The starting design is a 66-residue helical minibinder, modelled against a mostly loop-built surface of a metallo-beta-lactamase domain-containing protein from Bacillota.

Target sequence: MKIQQIRNATLIVEYAGKKFLIDPMLAEKGTYPPFPNSLRQDQFNPLVGLPTSLDNITNVNAVIVTHLHLDHFDSVAKDVLPKDIKMFVQNEEDAKVDRNAGFQNVEVLQEDTVFDNIQLIKTKGEHGRGEILKRTGLVCGVVFKHQNEKTLYVAGDTVWYEAIQEVIDTHKPEIIVVNGGDNQFFEGGSLVMGKDDIYAVYKAAPTAKIISVHMEAVNHWTLSREELKNFIEEKGISSHVLVPDDGESYTF

Starting binder: GKEEYREELRELFREARERFGLDWSGMYFYVESALALDDDDELDEEEEEALEEWIESIRRFLRRRR

Predicted structure:
């Protein structure tokens, strides 16, 4: 497989001969207002431009949208993606929204979803901890399985909690992608994984490679790439935790 | 109250879309939740200040595009 970090949570995954675009936020730098009640209220999102052309990003076989937050499926993605492209979404409510936007080939991810002999297994997530969960909405991740590939787990916008351990124990992923920017509002704590959560993933899957994304691209991030790199070196796990710049790719 | 702020947000988002082709509809979830506009409880002073600062930042952005 090949995994390319585009920007924020936007990934291109080549898996068993198929290309997947995951969580496309495709707008130019500075298109959207900052997420409120958080850092950098004087900056507009995304904070950085795309590392490659829209043509390169959208030339894919399928799209996976883990949830419909702006930084995971934006207006530019809705405009530029072909309306007949295969699209996987977390639930029927999200599917209705995307069909209403004109997408003609929308499928809800299940625990037994298959695309061209690739298993796409929906996983649970929690987009924060405690009371903030009433506000953050439903999210999911996805496990990719194929006989000719390592098992891949894309966790999505989740913190570390019991269900993440269950995914790791059940599917034994060899490659794990986490949204690791420790994005926060001023109150309510981490909305996605921070450095301690990433360390928990390593401890649960000590032979896996972990790729931390969702970093430095939207205003409410609190964990920088530099801080994470320093942390993983201090913990002695830098051989297992990869912290890509936008545009970087890994082959497994 | 909160309904006046909700109405102002709808107006700003409509202005962005109609005048500048900017579709901000995907933000409504974050805006209402983060600014305590997702219920009918009264805004406290800090919540109202954050909301007004955010609105003013949006107004400045739209003015600069005119």
């Amino acid at each position: 497989m090949k995994i390319q970090q585009i920007r924020n949570a936007t990934l291109i995954v080549e898996y068993a001969g198929k290309k997947f675009l995951i969580d496309p936020m495709l707008a130019e730098k500075g298109t959207y207002p900052p997420f409120p009640n958080s850092l950098r209220q004087d900056q507009f999102n995304p904070l950085v431009g795309l590392p490659t052309s829209l043509d390169n990003i959208t030339n894919v076989n399928a799209v996976i949208v883990t949830h419909l937050h702006l930084d995971h499926f934006d207006s530019v993605a809705k405009d530029v993606l072909p309306k007949d492209i295969k699209m996987f979404v977390q639930n029927e409510e999200d599917a209705k929204v995307d069909r209403n936007a004109g997408f003609q080939n929308v499928e809800v991810l299940q625990e037994d979803t298959v695309f061209d002999n690739i298993q796409l297994i929906k996983t649970k997530g929690e987009h924060g901890r405690g009371e903030i969960l009433k506000r953050t909405g439903l999210v999911c991740g996805v496990v990719f399985k194929h006989q000719n590939e390592k098992t891949l787990y894309v966790a999505g916008d989740t913190v570390w909690y019991e269900a993440i351990q269950e995914v790791i124990d059940t599917h034994k992923p060899e490659i794990i992608v986490v949204n690791g920017g420790d994005n926060q509002f001023f109150e309510g704590g981490s909305l996605v994984m921070g450095k301690d959560d990433i360390y928990a993933v390593y401890k649960a899957a000590p032979t896996a490679k972990i790729i931390s994304v969702h970093m430095e691209a939207v205003n409410h991030w609190t964990l920088s790439r530099e801080e994470l790199k320093n942390f993983i070196e201090e913990k002695g796990i830098s051989s297992h935790v990869l912290v890509p710049d936008d545009g970087e790719s890994y082959t497994f | 109250g909160k309904e006046e702020y909700r109405e102002e947000l709808r107006e700003l988002f409509r202005e962005a879309r109609e005048r500048f082709g900017l579709d901000w509809s995907g933000m409504y979830f974050y805006v209402e939740s983060a600014l305590a506009l997702d219920d009918d409880d009264e805004l406290d002073e800090e919540e109202e200040e954050a909301l007004e600062e955010w609105i003013e930042s949006i107004r400045r952005f739209l003015r600069r595009r005119r």

All structures and binding outcomes here are predictions, with no measurements behind them.

The binder's second helix lays Met27, Tyr30 and Ala34 across a patch formed by the target's Pro33, Phe35, Pro36, His69, Leu70 and Phe185. Binder Trp24 and Trp54 hydrogen-bond to the backbone of the target's proline-rich loop, while binder Asp38 pairs with target Arg135. Each variant is made from the best binder so far, called the parent. Swaps are always in the binder, and the residues they touch are the target's.

Q: Asp23 rests on target Ser75 and hydrogen-bonds to it through its backbone. Can the Asp23 to Ser variant out-bind the parent?

A: No, it is predicted to fall far short. No reliable pose emerges, so contacts cannot explain the loss.

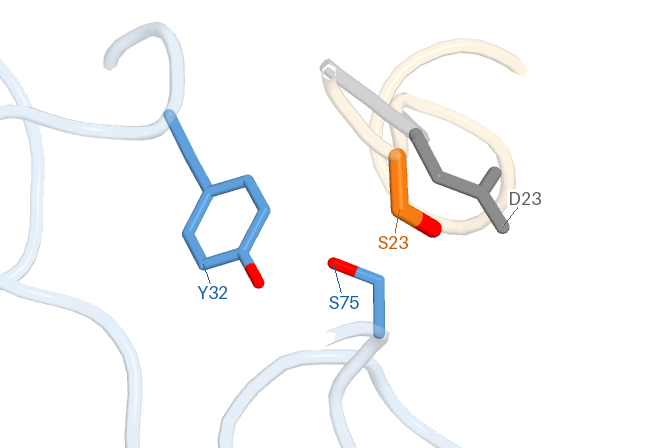
Asp23 to Ser laid onto the parent's pose, with the old side chain gray, the new one orange, and target Tyr32 and Ser75 blue. In every panel, a dashed line is a polar contact in that particular model; some don't hold up in repeat predictions, and the text doesn't count them.

Q: Trp24 lies against target Tyr32 and Pro33 and hydrogen-bonds to Thr31's backbone. With Trp24 to Met, is binding stronger or weaker?

A: Neither; it is computed as about equal. Methionine keeps the packing, and new polar contacts nearby may offset the lost hydrogen bond. Trp24 stays.

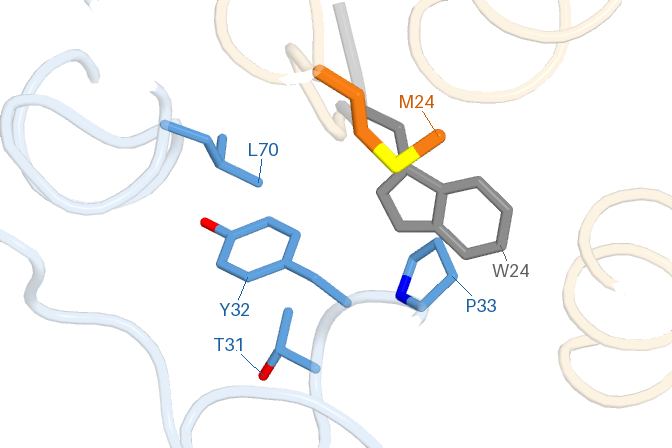
Trp24 to Met beside target Thr31, Tyr32 and Pro33.

Q: Tyr30 touches target Phe35, His69 and Phe185. Does Tyr30 to Met weaken or strengthen binding?

A: It strengthens predicted binding, giving a new parent. Methionine keeps Phe35 and His69, and its flexibility may let the helix settle better. Binder Leu35 now reaches target Asn37 and binder Ala36 reaches target Arg135, although Asp38 loses its salt bridge.

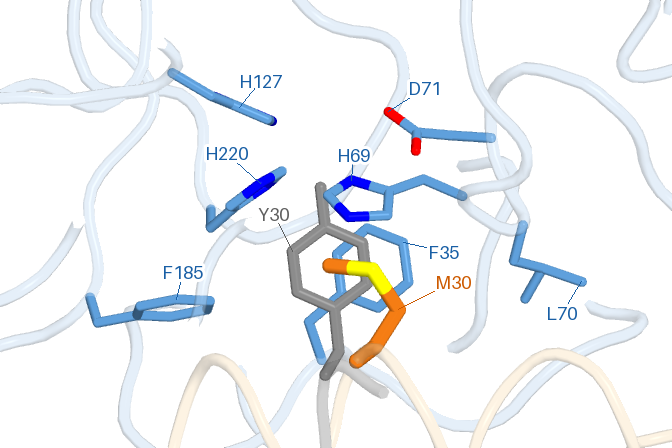
Tyr30 to Met near target Phe35, His69 and Phe185.

Q: Met27 nestles among target Pro33, Phe35 and Leu70. Does the Met27 to Ile variant bind less or more avidly?

A: Less avidly, in the model. Isoleucine misses Phe35, probably because its branched chain has less reach, and the binder also loses some contact with target Arg135.

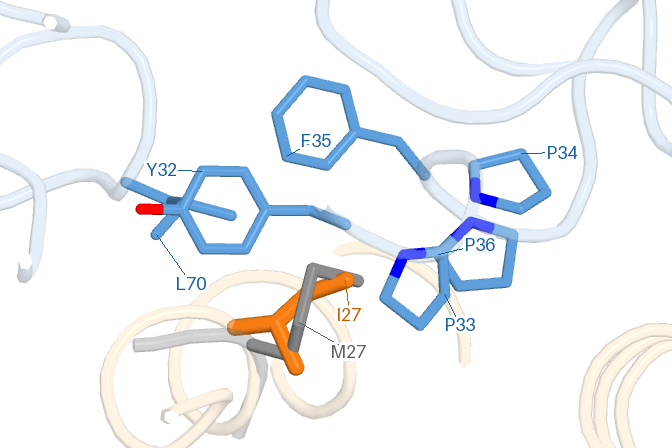
Met27 to Ile among target Pro33, Phe35 and Leu70.

Q: Ala36 touches target Arg135, and Ile58 touches target Pro33. Would Ala36 to Glu with Ile58 to Tyr leave binding unaffected?

A: No, predicted binding drops sharply, and the binder cannot be placed with confidence. Tyrosine might crowd the proline-rich loop, but neither swap can be blamed alone.

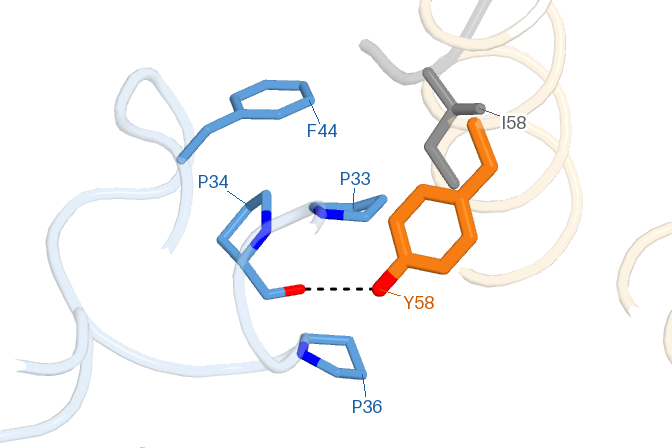
Ile58 to Tyr near target Pro33, Pro34 and Phe44.

Q: Ser33 hydrogen-bonds with target Arg135 and touches Phe185. Can the Ser33 to Ile variant out-bind the parent?

A: Yes, it is predicted to, and it becomes the parent. Isoleucine keeps the hydrogen bond from its own backbone and fits among target His69, Ile132, Arg135, Thr136 and Phe185. Filling this partly hydrophobic pocket probably outweighs losing serine's hydroxyl.

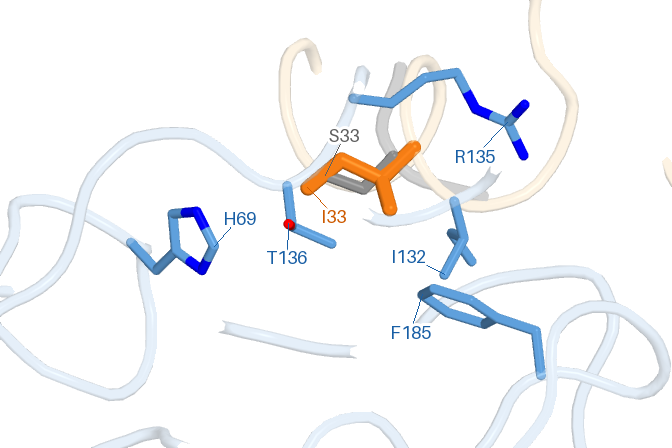
Ser33 to Ile among target His69, Ile132, Arg135, Thr136 and Phe185.

Q: Gly26 only grazes target Leu70. Which word fits binding after Gly26 to Glu: stronger or weaker?

A: Weaker, and by a wide computed margin. Glutamate meets Leu70 and forms a salt bridge with target Lys78, so the contacts do not explain the loss. Placing a charge against leucine may be costly.

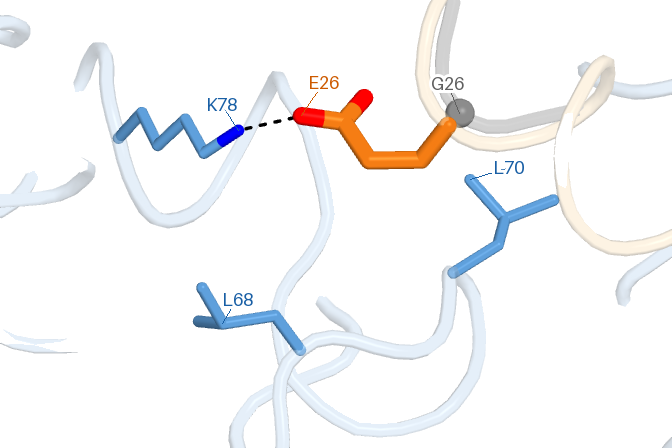
Gly26 to Glu near target Leu68, Leu70 and Lys78.

Q: Asp38 now just brushes target Arg135. Does Asp38 to Glu weaken or strengthen binding?

A: Neither; predicted binding is steady, and the parent stays. The longer chain lies against Arg135, but the contact may be too exposed to matter.

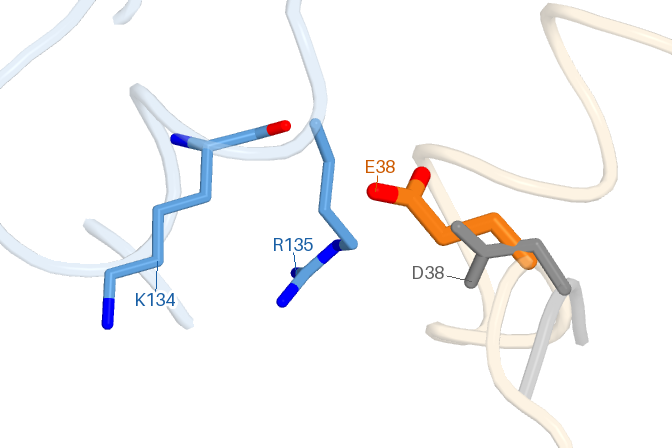
Asp38 to Glu near target Lys134 and Arg135.

Q: Phe29 has no lasting contact with the target. Does the Phe29 to Tyr variant bind less or more avidly?

A: About equally avidly, by prediction, so the swap is not kept. Tyrosine touches target His69 and hydrogen-bonds to the backbone of Arg135 and Thr136, perhaps only repaying the cost of taking its hydroxyl out of water.

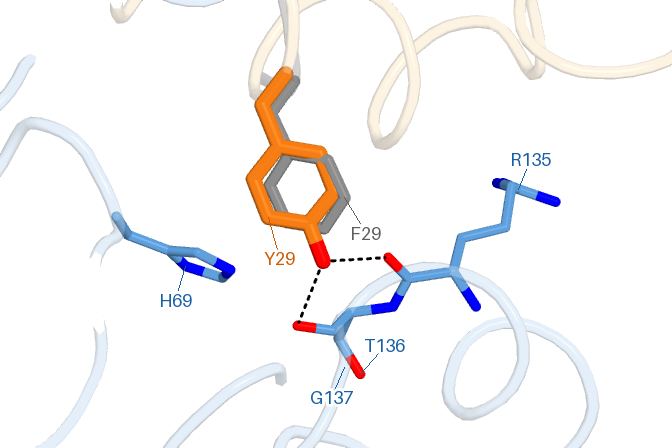
Phe29 to Tyr near target His69, Arg135 and Thr136.

Q: Ser57 hardly reaches target Gln41. Is it true that Ser57 to Leu leaves binding unaffected?

A: Yes, essentially unaffected in the model, and the parent stays. Leucine adds hydrophobic contact with target Pro34 and Phe44; why this brings no gain is unclear.

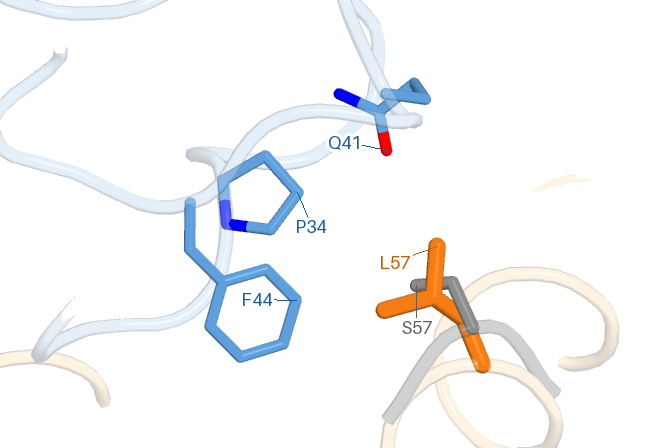
Ser57 to Leu near target Pro34, Gln41 and Phe44.

Q: Trp54 covers target Pro33 and Pro36 and hydrogen-bonds to Pro34's backbone. Can the Trp54 to Tyr variant out-bind the parent?

A: No, the prediction is a tie, and Trp54 stays. Tyrosine gives up Pro33 but keeps Pro36 and the hydrogen bond, suggesting that either aromatic donor can serve.

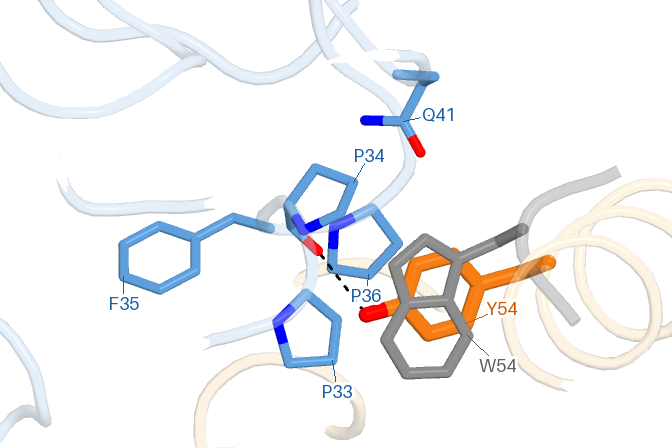
Trp54 to Tyr beside target Pro33, Pro34 and Pro36.

Q: Ile33 occupies the pocket between target His69, Ile132, Arg135, Thr136 and Phe185. With Ile33 to Phe, is binding stronger or weaker?

A: Weaker, as computed. The ring touches target Ile132, Arg135 and Gly188 but loses the rest of the pocket and the backbone hydrogen bond. It is probably too bulky to sit as isoleucine does.

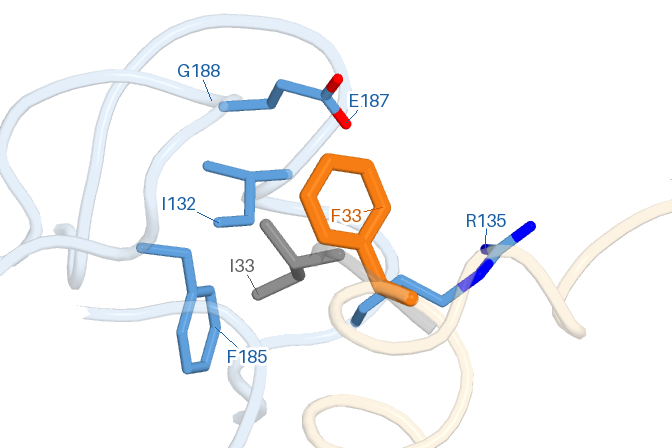
Ile33 to Phe, with the parent laid onto the new pose, near target Ile132, Arg135, Phe185 and Gly188.

Q: Ala36 leans on target Arg135, which Asp38 only skims. Does Ala36 to Gly with Asp38 to Met weaken or strengthen binding?

A: Neither; modelled binding holds steady, and the parent stays. Glycine's backbone hydrogen-bonds to Arg135, possibly replacing alanine's packing, while methionine finds no stable partner.

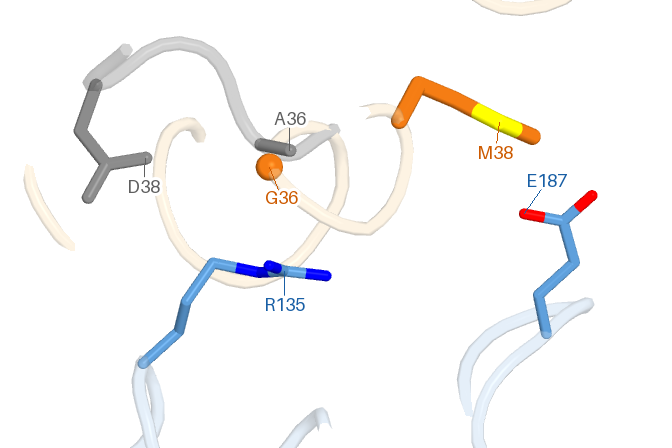
Ala36 to Gly and Asp38 to Met near target Arg135 and Glu187.

Q: The parent's Ala36 still rests on target Arg135. Does the Ala36 to Asp variant bind less or more avidly?

A: About equally avidly in the prediction, so it is not carried forward. Aspartate adds a salt bridge to Arg135, but surface ion pairs compete with water, which may cancel the benefit.

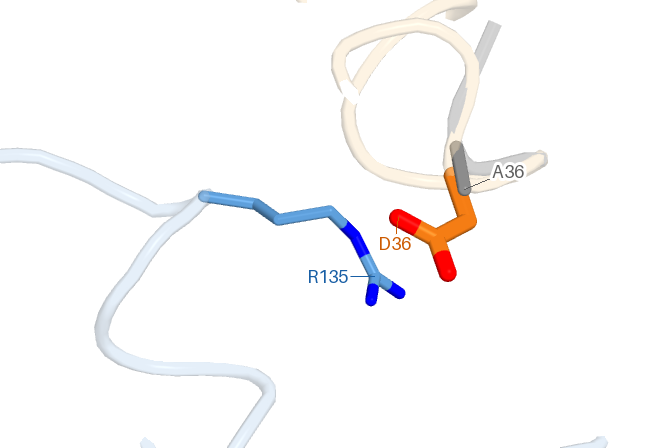
Ala36 to Asp beside target Arg135.

Q: Trp24 contacts target Thr31, Tyr32, Pro33 and Phe44, and Ala36 contacts target Arg135. Would Trp24 to Glu with Ala36 to Gly leave binding unaffected?

A: No, predicted binding drops steeply. Glutamate finds no lasting contact, glycine scarcely reaches Arg135, and binder Met27 slips off target Phe35 and Leu70. Losing a hydrophobic anchor is a plausible cause, though the swaps are not tested separately.

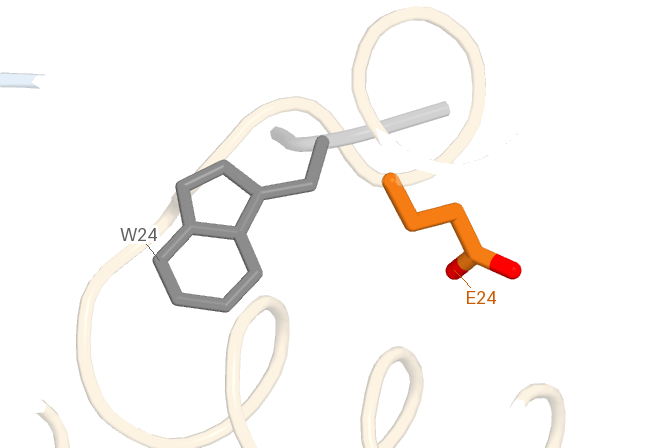
Trp24 to Glu, with the parent laid onto the new pose and no target residue close enough to draw.

Q: Phe29 lacks a steady partner, while Ala36 touches target Arg135. Can a variant combining Phe29 to Trp and Ala36 to Gly out-bind the parent?

A: Yes, in the model it can, and both swaps enter the new parent. Tryptophan reaches target Leu68 and His69 and hydrogen-bonds to Arg135's backbone. Glycine only grazes Arg135, which now forms a salt bridge with binder Asp39. The larger ring and a more flexible loop may both contribute.

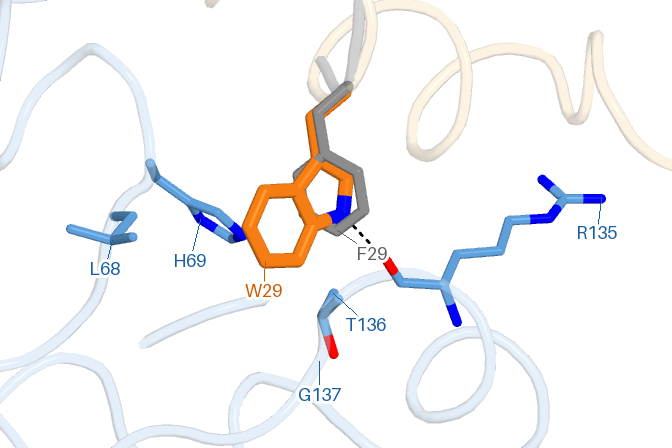
Phe29 to Trp near target Leu68, His69 and Arg135.

Q: Glu32 makes only glancing contact with target Arg135. After Glu32 to Ala, is binding stronger or weaker?

A: Neither; it is predicted to be about equal, and Glu32 stays. Alanine also just brushes Arg135, suggesting that this charge contributes little.

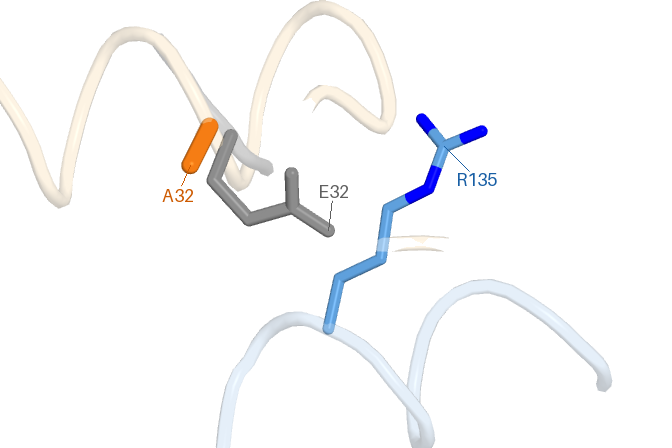
Glu32 to Ala near target Arg135.

Q: Gly36 skims target Arg135, and Asp39 forms a salt bridge with it. Does Gly36 to Tyr with Asp39 to Thr weaken or strengthen binding?

A: It greatly weakens predicted binding. Tyrosine lies on Arg135, threonine disengages, and binder Asp38 takes over the salt bridge. Binder Trp29 loses target Leu68 and its hydrogen bond, and binder Met30 loses target His69, so the paired loop swaps may unseat the helix.

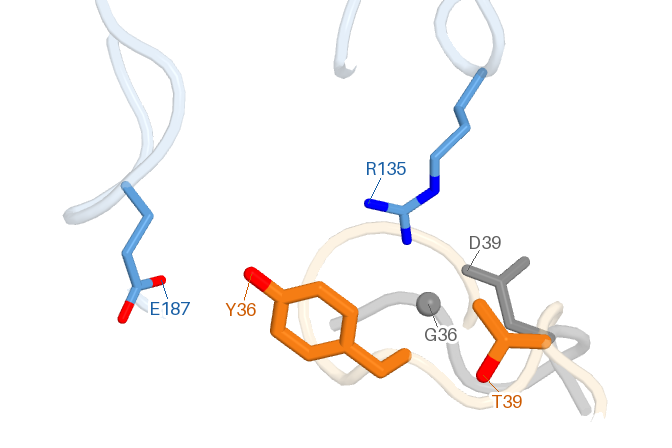
Gly36 to Tyr and Asp39 to Thr near target Arg135 and Glu187.

The best design carries Phe29 to Trp, Tyr30 to Met, Ser33 to Ile and Ala36 to Gly. Its interface is confidently modelled, and it is predicted to bind far better than the starting design.

Final binder: GKEEYREELRELFREARERFGLDWSGMYWMVEIALGLDDDDELDEEEEEALEEWIESIRRFLRRRR

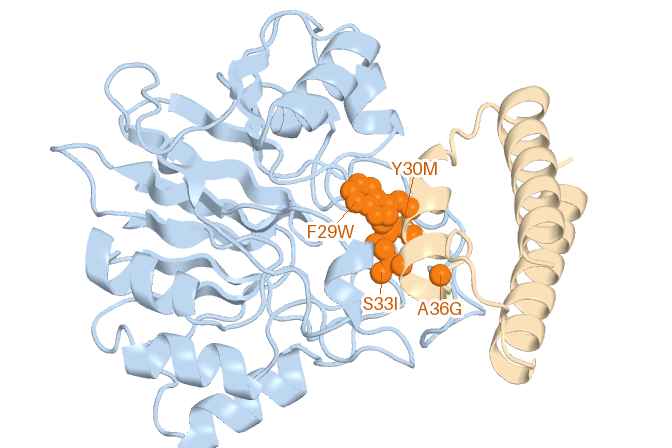
The final complex, with the target pale blue, the binder pale orange and the changed side chains as orange spheres.

Against this target, the predictions favor a closely fitted hydrophobic face on the binder. That means flexible methionines at 27 and 30 against target Phe35, and isoleucine at 33 in the pocket beside target Phe185. Tryptophan at 29, reaching target Leu68 and His69, is favored together with glycine at 36. Along the target's proline-rich loop, they favor a large nonpolar side chain at binder position 24 and an aromatic hydrogen-bond donor at 54.

They disfavor serine in place of Asp23, glutamate in place of Gly26, isoleucine at 27 and phenylalanine at 33. The pairs Glu24 with Gly36, Glu36 with Tyr58, and Tyr36 with Thr39 also fare poorly. Extra salt bridges or packing at the rim bring no predicted gain on their own, so the fit of the central helix comes first.